Side-chain changes in a minibinder directed at a Reelin domain-containing protein

The target is a Reelin domain-containing protein from Meganyctiphanes norvegica.

Target sequence: MWIPVSVLSWALVVGMASAHSTGAPAIACSDMTPLHGVDPQPPPSPYSLTYSEIGTGYNVVLEAAGGDSFKGFFIQAREPGTSNLIGAFNFDSSDIQYVDCSGGTNNAVTHTSSSEKTKIEVTWEPSIGFTGEAVFTASVVRAKTEFWVRQESDVIIIQS

Starting binder sequence: QSERIRRYARAYEQMDEEGKEMARRIIELLEKGGGLSDEEEVELYRLILVYFMKVEEIEEAQQ

Here is the predicted structure of the unmutated complex.
């Protein structure tokens, strides 16, 4: 009986759970060995995440210190201290693409290449009718397994 | 280091299926080593950032 490759791949991960249900091999310690040493760097990062008002929204800049660079990024806007994403981004660069998170639209941006970058500039507008606090977060890869997650900007007060 | 791996194994077990697929894909790409295409490198960097944000969210929810 032939089993499709996609079913085999999924069944090997989940089906090994049925054959190895007490210690699923896909999640055994040996299966996690490649993540050894893959851990976020401690703060502070060498990157700045700043904003300024422009029209009805904000200009948002992720920038490396002189002589430094980054190969990857992921930027969101959140209510401080929560996972609640707010607003939408826009951009005019081939270095940037959208990610739609948590059922939202255009509410996160990420890299399109792993080339070295020194500055990423986007615009952001709060959700229609949002009033409250917002903060930008950036997660940045300098190289391979050297990365920082959820670096925050200063808090924004939105009174729309 | 071994304490970190055990922490990440516990976080993995609490992930939804999307998060578990991300972890498996990260491991696959890391095991290829220096043979990644440009597209795979872009993917790896995005997955690392998103996955470890999910790990932090899970750990914060347990505090």
């Amino acid at each position: 009986m032939w089993i499709p490759v996609s079913v085999l791949s999924w069944a090997l991960v989940v089906g090994m759970a049925s054959a190895h249900s007490t210690g699923a091999p896909a999640i055994a310690c040996s299966d996690m060995t490649p993540l050894h040493g893959v851990d976020p760097q401690p703060p502070p990062s060498p990157y700045s995440l700043t904003y300024s008002e422009i029209g009805t929204g904000y200009n948002v800049v992720l920038e490396a210190a002189g002589g430094d660079s980054f190969k990857g990024f992921f930027i969101q806007a959140r209510e401080p201290g929560t996972s609640n994403l707010i607003g939408a981004f826009n951009f005019d660069s081939s270095d940037i693409q959208y990610v739609d998170c948590s059922g939202g639209t255009n509410n996160a941006v990420t890299h399109t290449s792993s080339s070295e970058k020194t500055k990423i500039e986007v615009t952001w507008e709060p959700s229609i009718g949002f009033t409250g606090e917002a903060v930008f977060t950036a997660s940045v890869v300098r190289a391979k397994t050297e990365f920082w997650v959820r670096q925050e900007s200063d808090v924004i007060i939105i009174q729309s | 280091q071994s304490e970190r791996i055990r922490r990440y194994a516990r976080a993995y077990e609490q992930m939804d299926e999307e998060g578990k697929e991300m972890a498996r894909r990260i491991i696959e790409l890391l095991e290829k080593g220096g043979g990644l295409s440009d597209e795979e490198e872009v993917e790896l960097y995005r997955l690392i950032l998103v996955y470890f944000m999910k790990v932090e969210e899970i750990e914060e929810a347990q505090q």

All structures and outcomes described here are model predictions rather than experimental findings.

The first variant, with arginine 4 to alanine and tyrosine 45 to aspartate, is predicted to bind far less tightly than the template, the best design so far and at this point the starting sequence. It has no reliable pose. In the template, Arg4 forms a salt bridge with target Asp39, while Tyr45 lies against target Lys71, Ser114, Val141 and Lys144 and hydrogen bonds to the Lys144 backbone. Alanine cannot form the bridge, and aspartate lacks the ring's reach and surface.

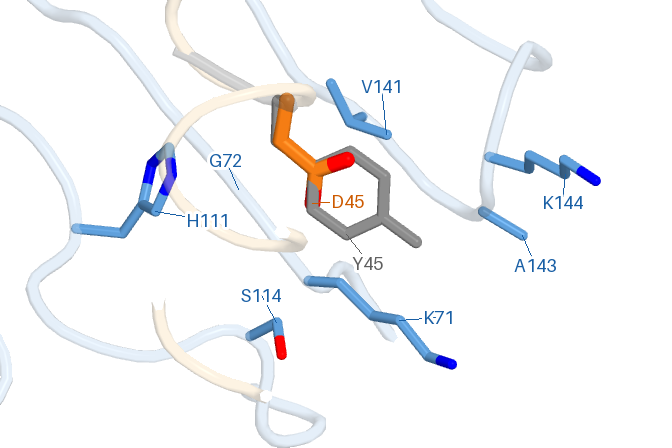
Tyrosine 45 to aspartate on the template's pose, near target Lys71, Val141 and Lys144, with the old side chain gray, the new one orange and target residues blue. Dashes in these pictures mark polar contacts in a single prediction; a bond that most other predictions lack is treated as absent in the text.

Relative to the template, glutamine 1 to asparagine, arginine 4 to glutamine and isoleucine 26 to methionine make a much poorer predicted binder. The model cannot place it with confidence. Gln1 originally rests on target His36, and Ile26 only grazes target Leu35. The lost charge opposite target Asp39 is a plausible cause, although it is not tested alone.

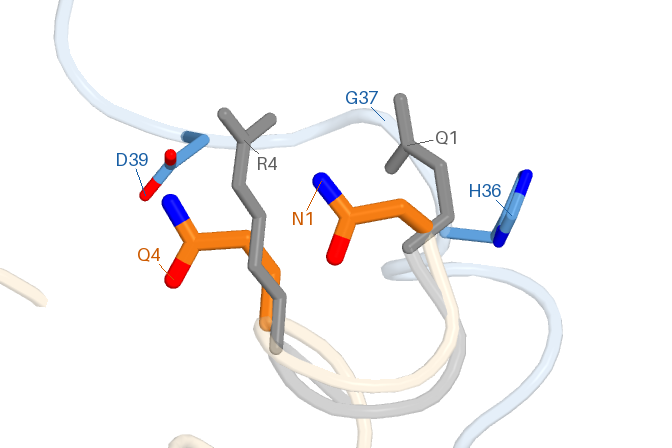
Arginine 4 to glutamine and glutamine 1 to asparagine on the template's pose, beside target His36 and Asp39.

Given isoleucine 27 to glutamate, leucine 49 to isoleucine and phenylalanine 52 to tyrosine, the model expects diminished binding. Binder position 27, on the second helix, loses target Met32. Ile49, on the third, keeps target Phe73, Phe74, Ser139 and Val141 but loses Val140 and Phe147, suggesting that its branching fits less well. Tyr52 adds a hydrogen bond to the target Val38 backbone, but the pose shifts, and the first helix loses its salt bridge from Arg4 and its hydrogen bond from Tyr8, both to target Asp39.

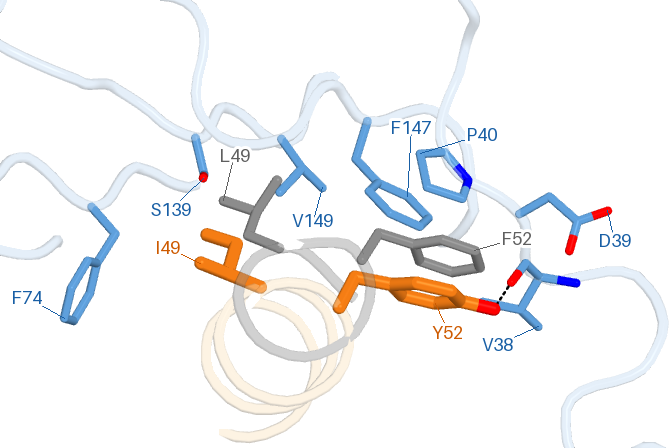
Leucine 49 to isoleucine and phenylalanine 52 to tyrosine, with target Val38, Phe74 and Phe147.

In the modelled complex, glutamate 13 to lysine with tyrosine 45 to arginine sharply reduces affinity. No dependable pose emerges. Glu13 has no stable contact with the target, so suspicion falls on position 45, where arginine would replace an aromatic ring with a positive charge beside target Lys71 and Lys144.

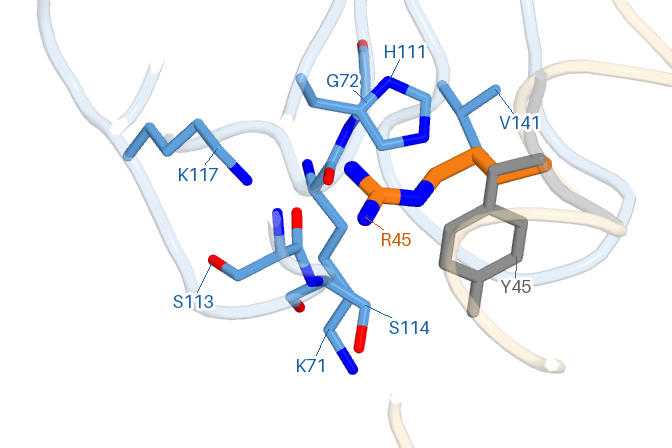
Tyrosine 45 to arginine on the template's pose, near target Lys71, Ser114 and Val141.

Taken together, isoleucine 5 to leucine, tyrosine 12 to phenylalanine and isoleucine 48 to leucine are a large predicted loss for binding. The variant's placement is uncertain. In the template, Ile5 touches target His36, Tyr12 touches target Ile27 and Met32, and Ile48 touches target Phe147. All three changes are conservative, and these contacts do not explain so large an effect.

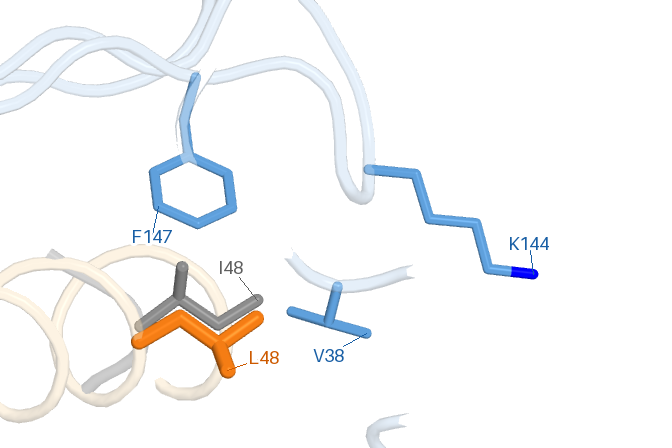
Isoleucine 48 to leucine on the template's pose, with target Val38, Lys144 and Phe147.

The variant with tyrosine 12 to phenylalanine, isoleucine 26 to alanine and valine 42 to histidine is expected to bind much more weakly than the template. It too lacks a trustworthy pose. Val42 sits against the target stretch from His111 to Ser114, with a backbone hydrogen bond to His111, and a histidine ring may be too bulky there. Phe12, shared with the previous variant, could also be responsible.

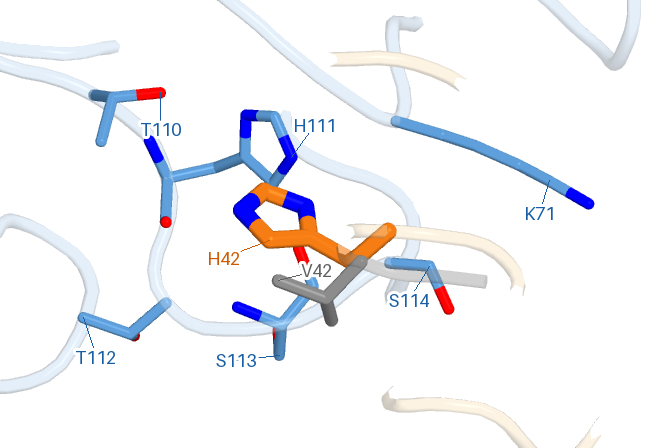
Valine 42 to histidine on the template's pose, against target His111, Thr112, Ser113 and Ser114.

Compared with the template, leucine 49 to proline and phenylalanine 52 to tyrosine yield a far poorer binder in the prediction. No convincing complex forms. Leu49 normally fills a largely hydrophobic site on the target's strands, and Phe52 lies on target Val38, Pro40 and Phe147. Since an earlier Tyr52 variant still docks, proline is the likelier cause: it removes leucine's reach and tends to break helices.

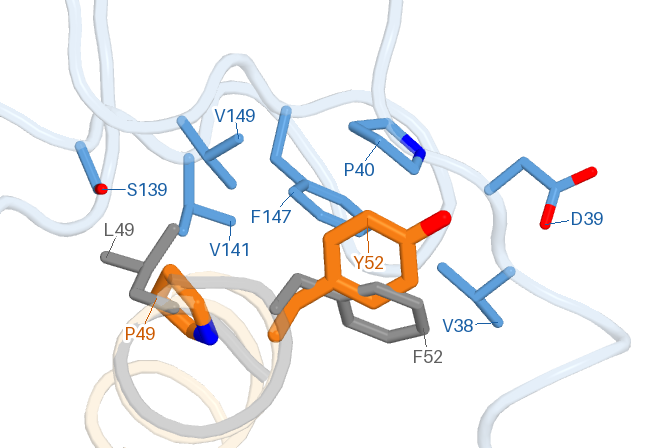
Leucine 49 to proline and phenylalanine 52 to tyrosine, with target Val38, Pro40, Val141 and Phe147.

With glutamate 31 to phenylalanine and glutamate 56 to lysine, the model expects greatly diminished binding. The pose is unresolved. In the template, Glu31 touches target Pro34, and Glu56 lies on target Val149 while forming a salt bridge with Arg150. Lysine would turn that attraction into repulsion, though the new ring at position 31 may contribute as well.

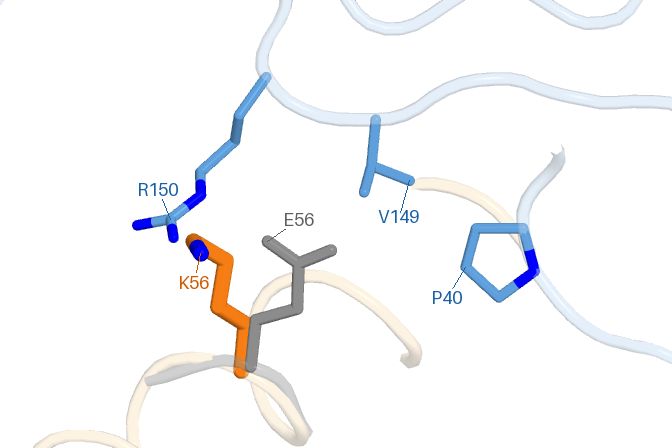
Glutamate 56 to lysine on the template's pose, near target Val149 and Arg150.

Arginine 4 to asparagine combined with phenylalanine 52 to isoleucine is computed to be strongly affinity-reducing. The model finds no settled arrangement. Asparagine gives up the charge that pairs with target Asp39, and isoleucine probably covers target Val38, Pro40 and Phe147 less well than a flat ring does.

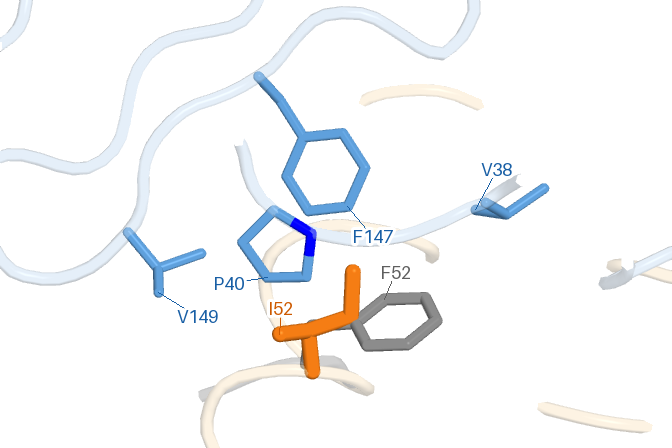
Phenylalanine 52 to isoleucine on the template's pose, among target Val38, Pro40 and Phe147.

As the prediction reads, isoleucine 27 to valine, valine 42 to alanine and isoleucine 48 to glutamate are a major loss for binding. There is no reliable pose to inspect. The first two changes trim side chains that touch target Met32, Pro34 and Leu35 and the His111 to Ser114 stretch, respectively. The third puts a charge against target Phe147 and seems the most disruptive chemically.

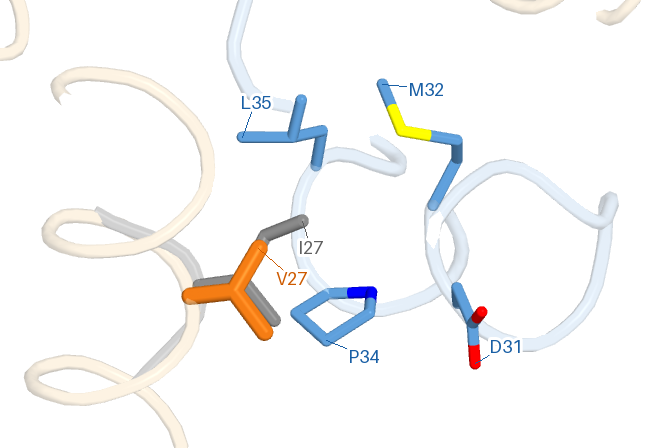
Isoleucine 27 to valine on the template's pose, near target Met32, Pro34 and Leu35.

The variant carrying glutamine 1 to methionine, isoleucine 5 to methionine and glutamate 60 to lysine is predicted to bind far less tightly than the template. It cannot be positioned reliably. Both methionines replace residues that touch target His36. Lys60 removes a salt bridge with target Arg150 and again sets a positive charge beside that arginine, which may be the greater cost.

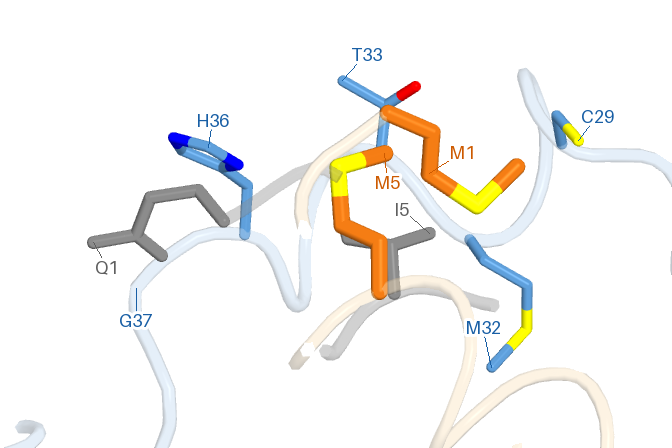
Isoleucine 5 to methionine and glutamine 1 to methionine on the template's pose, near target Met32 and His36.

Relative to the template, glutamate 41 to aspartate and phenylalanine 52 to tyrosine make a poorer predicted binder. The shorter Asp41 still touches target Ser114 but no longer hydrogen bonds to it. Tyr52 again bonds to the target Val38 backbone, and the binder shifts, gaining contacts with target Leu35 but losing others, including the hydrogen bond from Tyr8 to target Asp39. That shift and lost bond occur in both Tyr52 variants that dock, so the hydroxyl may be accommodated at the expense of neighbouring contacts.

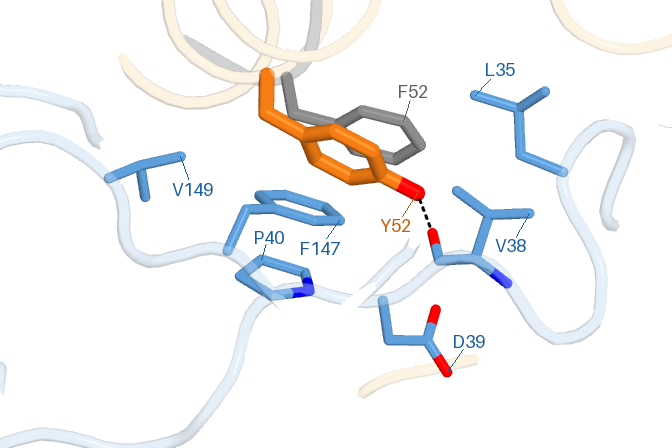
Phenylalanine 52 to tyrosine, with target Leu35, Val38, Asp39, Pro40 and Phe147.

Given valine 42 to threonine and glutamate 57 to aspartate, the model expects improved binding. Threonine resembles valine in shape but carries a hydroxyl, which plausibly suits this polar stretch of the target. It packs less widely, yet keeps the backbone hydrogen bond to target His111 and adds a bond to the Ser114 backbone. Asp57 pairs with target Arg150 where glutamate paired with Arg78, and binder Tyr45 gains contact with target Ala143. The credit cannot be divided, and both changes enter the template.

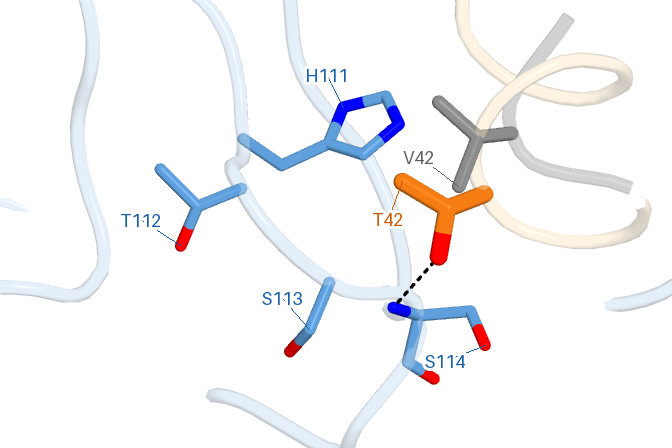
Valine 42 to threonine, beside target His111, Ser113 and Ser114.

In the modelled complex, isoleucine 27 to phenylalanine, methionine 53 to valine and glutamate 60 to aspartate together enhance affinity. Val53 keeps target Phe74 and Arg150 and adds Val149, suggesting that a compact hydrophobic residue suffices. Asp60 forms a salt bridge with target Arg150, whereas Glu60 has no steady partner in the updated template, and binder Asp57 now touches target Ser83. Phe27 retains target Pro34 but loses Leu35, so it may contribute little. All three changes are carried forward.

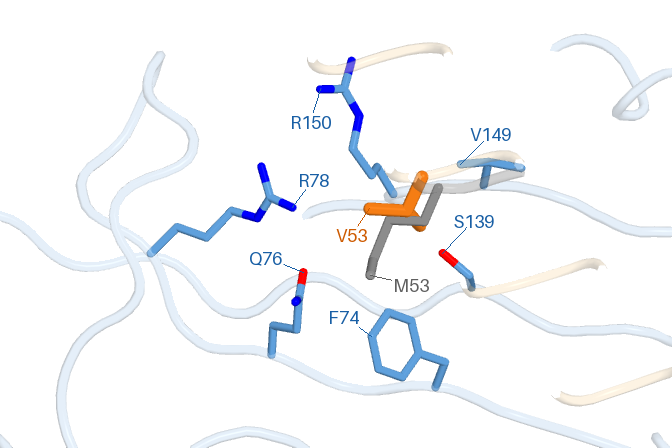
Methionine 53 to valine, with target Phe74, Val149 and Arg150.

On the model's evidence, isoleucine 26 to threonine and phenylalanine 27 to tyrosine make little difference to binding. The pose shifts, and the two more polar residues lose their stable contacts with target Leu35 and Pro34, respectively. These contacts appear dispensable in this template, which stays as it is.

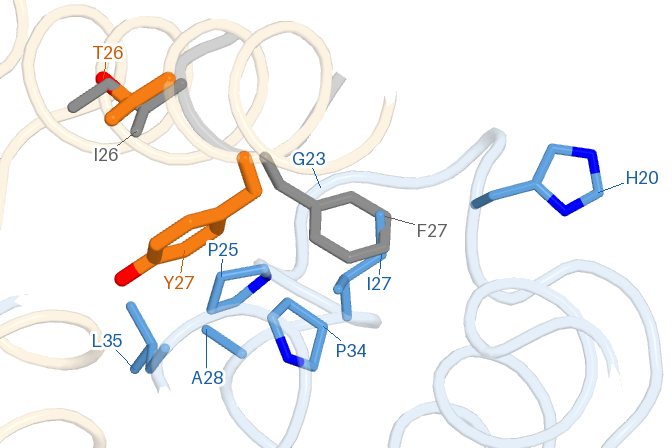
Phenylalanine 27 to tyrosine and isoleucine 26 to threonine, near target Pro34 and Leu35.

The variant with phenylalanine 27 to valine and glutamate 56 to methionine is predicted to bind more tightly than the template. Val27 keeps target Pro34 and regains Leu35. Its presence here suggests that valine was not the main liability when it accompanied Ala42 and Glu48. Met56 trades the salt bridge with target Arg150 for packing against that residue and keeps Val149, a trade that may be affordable because binder Asp57 and Asp60 supply negative charge nearby. This variant becomes the template.

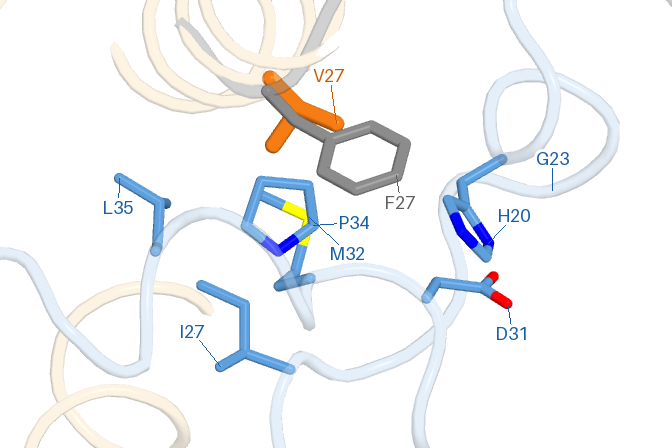
Phenylalanine 27 to valine, near target Met32, Pro34 and Leu35.

Against this template, glutamate 18 to serine, leucine 30 to tyrosine and leucine 49 to tyrosine make a much poorer predicted binder. No credible pose remains. Glu18 has no lasting target contact, and Leu30 touches target Pro34. Leu49 is closely surrounded by target Phe73, Phe74, Ser139, Val140, Val141 and Phe147, a site that probably cannot take a large ring with a polar tip.

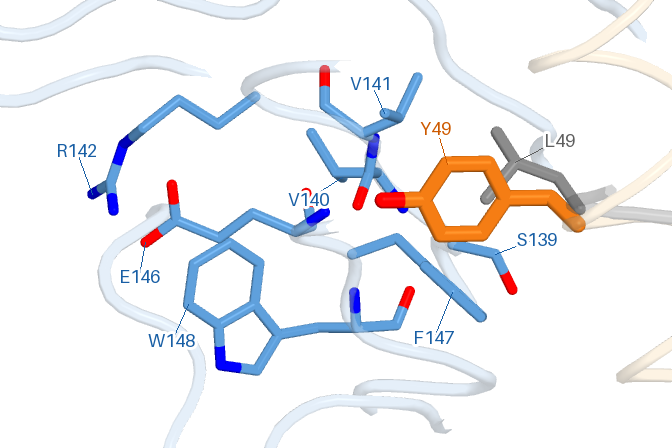
Leucine 49 to tyrosine on the template's pose, near target Ser139, Val140, Val141 and Phe147.

With isoleucine 5 to asparagine, alanine 9 to methionine and valine 53 to glutamine, the model expects severely diminished binding. The binder's position is again uncertain. Polar amides replace the hydrophobic Ile5, which rests on target His36, and Val53, which in this template rests on target Phe74 and Arg150. Either could weaken packing, while methionine adds bulk at a position with no regular target contact.

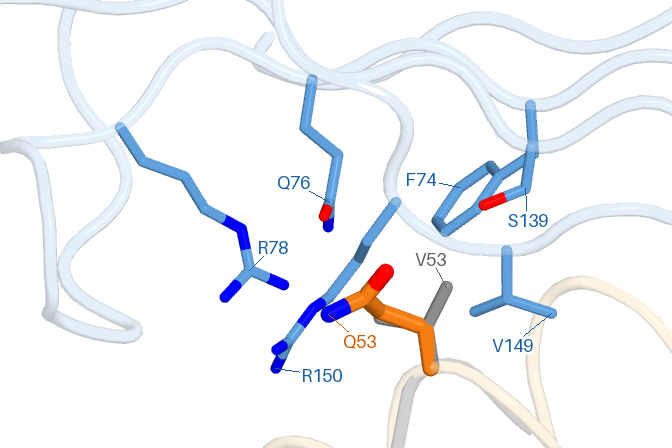
Valine 53 to glutamine on the template's pose, near target Phe74, Val149 and Arg150.

The best design is therefore the template carrying Val27, Thr42, Val53, Met56, Asp57 and Asp60. It has a confidently modelled interface and is predicted to bind far better than the starting design.

Final binder sequence: QSERIRRYARAYEQMDEEGKEMARRIVELLEKGGGLSDEEETELYRLILVYFVKVMDIEDAQQ

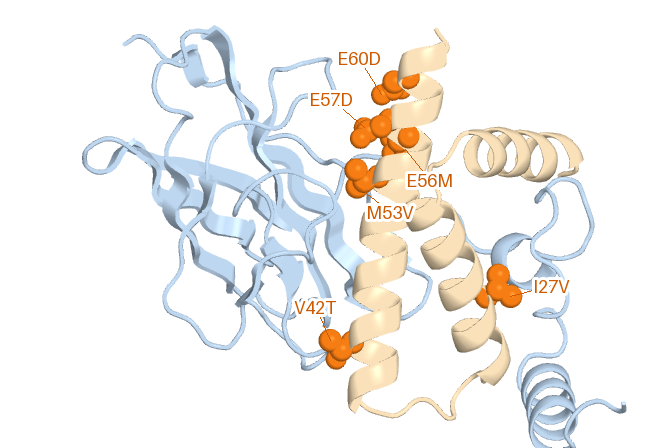
The final complex, with the target pale blue, the binder pale orange and side chains that differ from the start as orange spheres.

Because every variant combines changes, preferences at single positions remain inferences. The predictions favor a hydrophobic core on the binder's third helix: leucine at 49 in the site lined by target Phe73, Phe74, Val141 and Phe147, flanked by Ile48, Val50, Phe52 and a compact Val53. At one end of this helix, they favor Tyr45 between target Lys71 and Lys144, with Glu41 and a small hydroxyl-bearing Thr42 hydrogen bonding to target Ser114. At the other, they favor Met56 against target Val149 and Arg150, Asp57 pairing with target Arg78 and Arg150, and Asp60 also pairing with Arg150.

On the other helices, the predictions favor keeping Arg4 and Tyr8 opposite target Asp39, Ile5 against target His36 and Tyr12 against target Ile27. A small hydrophobic residue suits position 27, although the second helix appears more tolerant there. The predictions disfavor lysine near target Arg150, loss of the charge at position 4, charged residues at 45 or 48, bulk at 42, and the tested replacements of Leu49 and Phe52, even when one adds a hydrogen bond.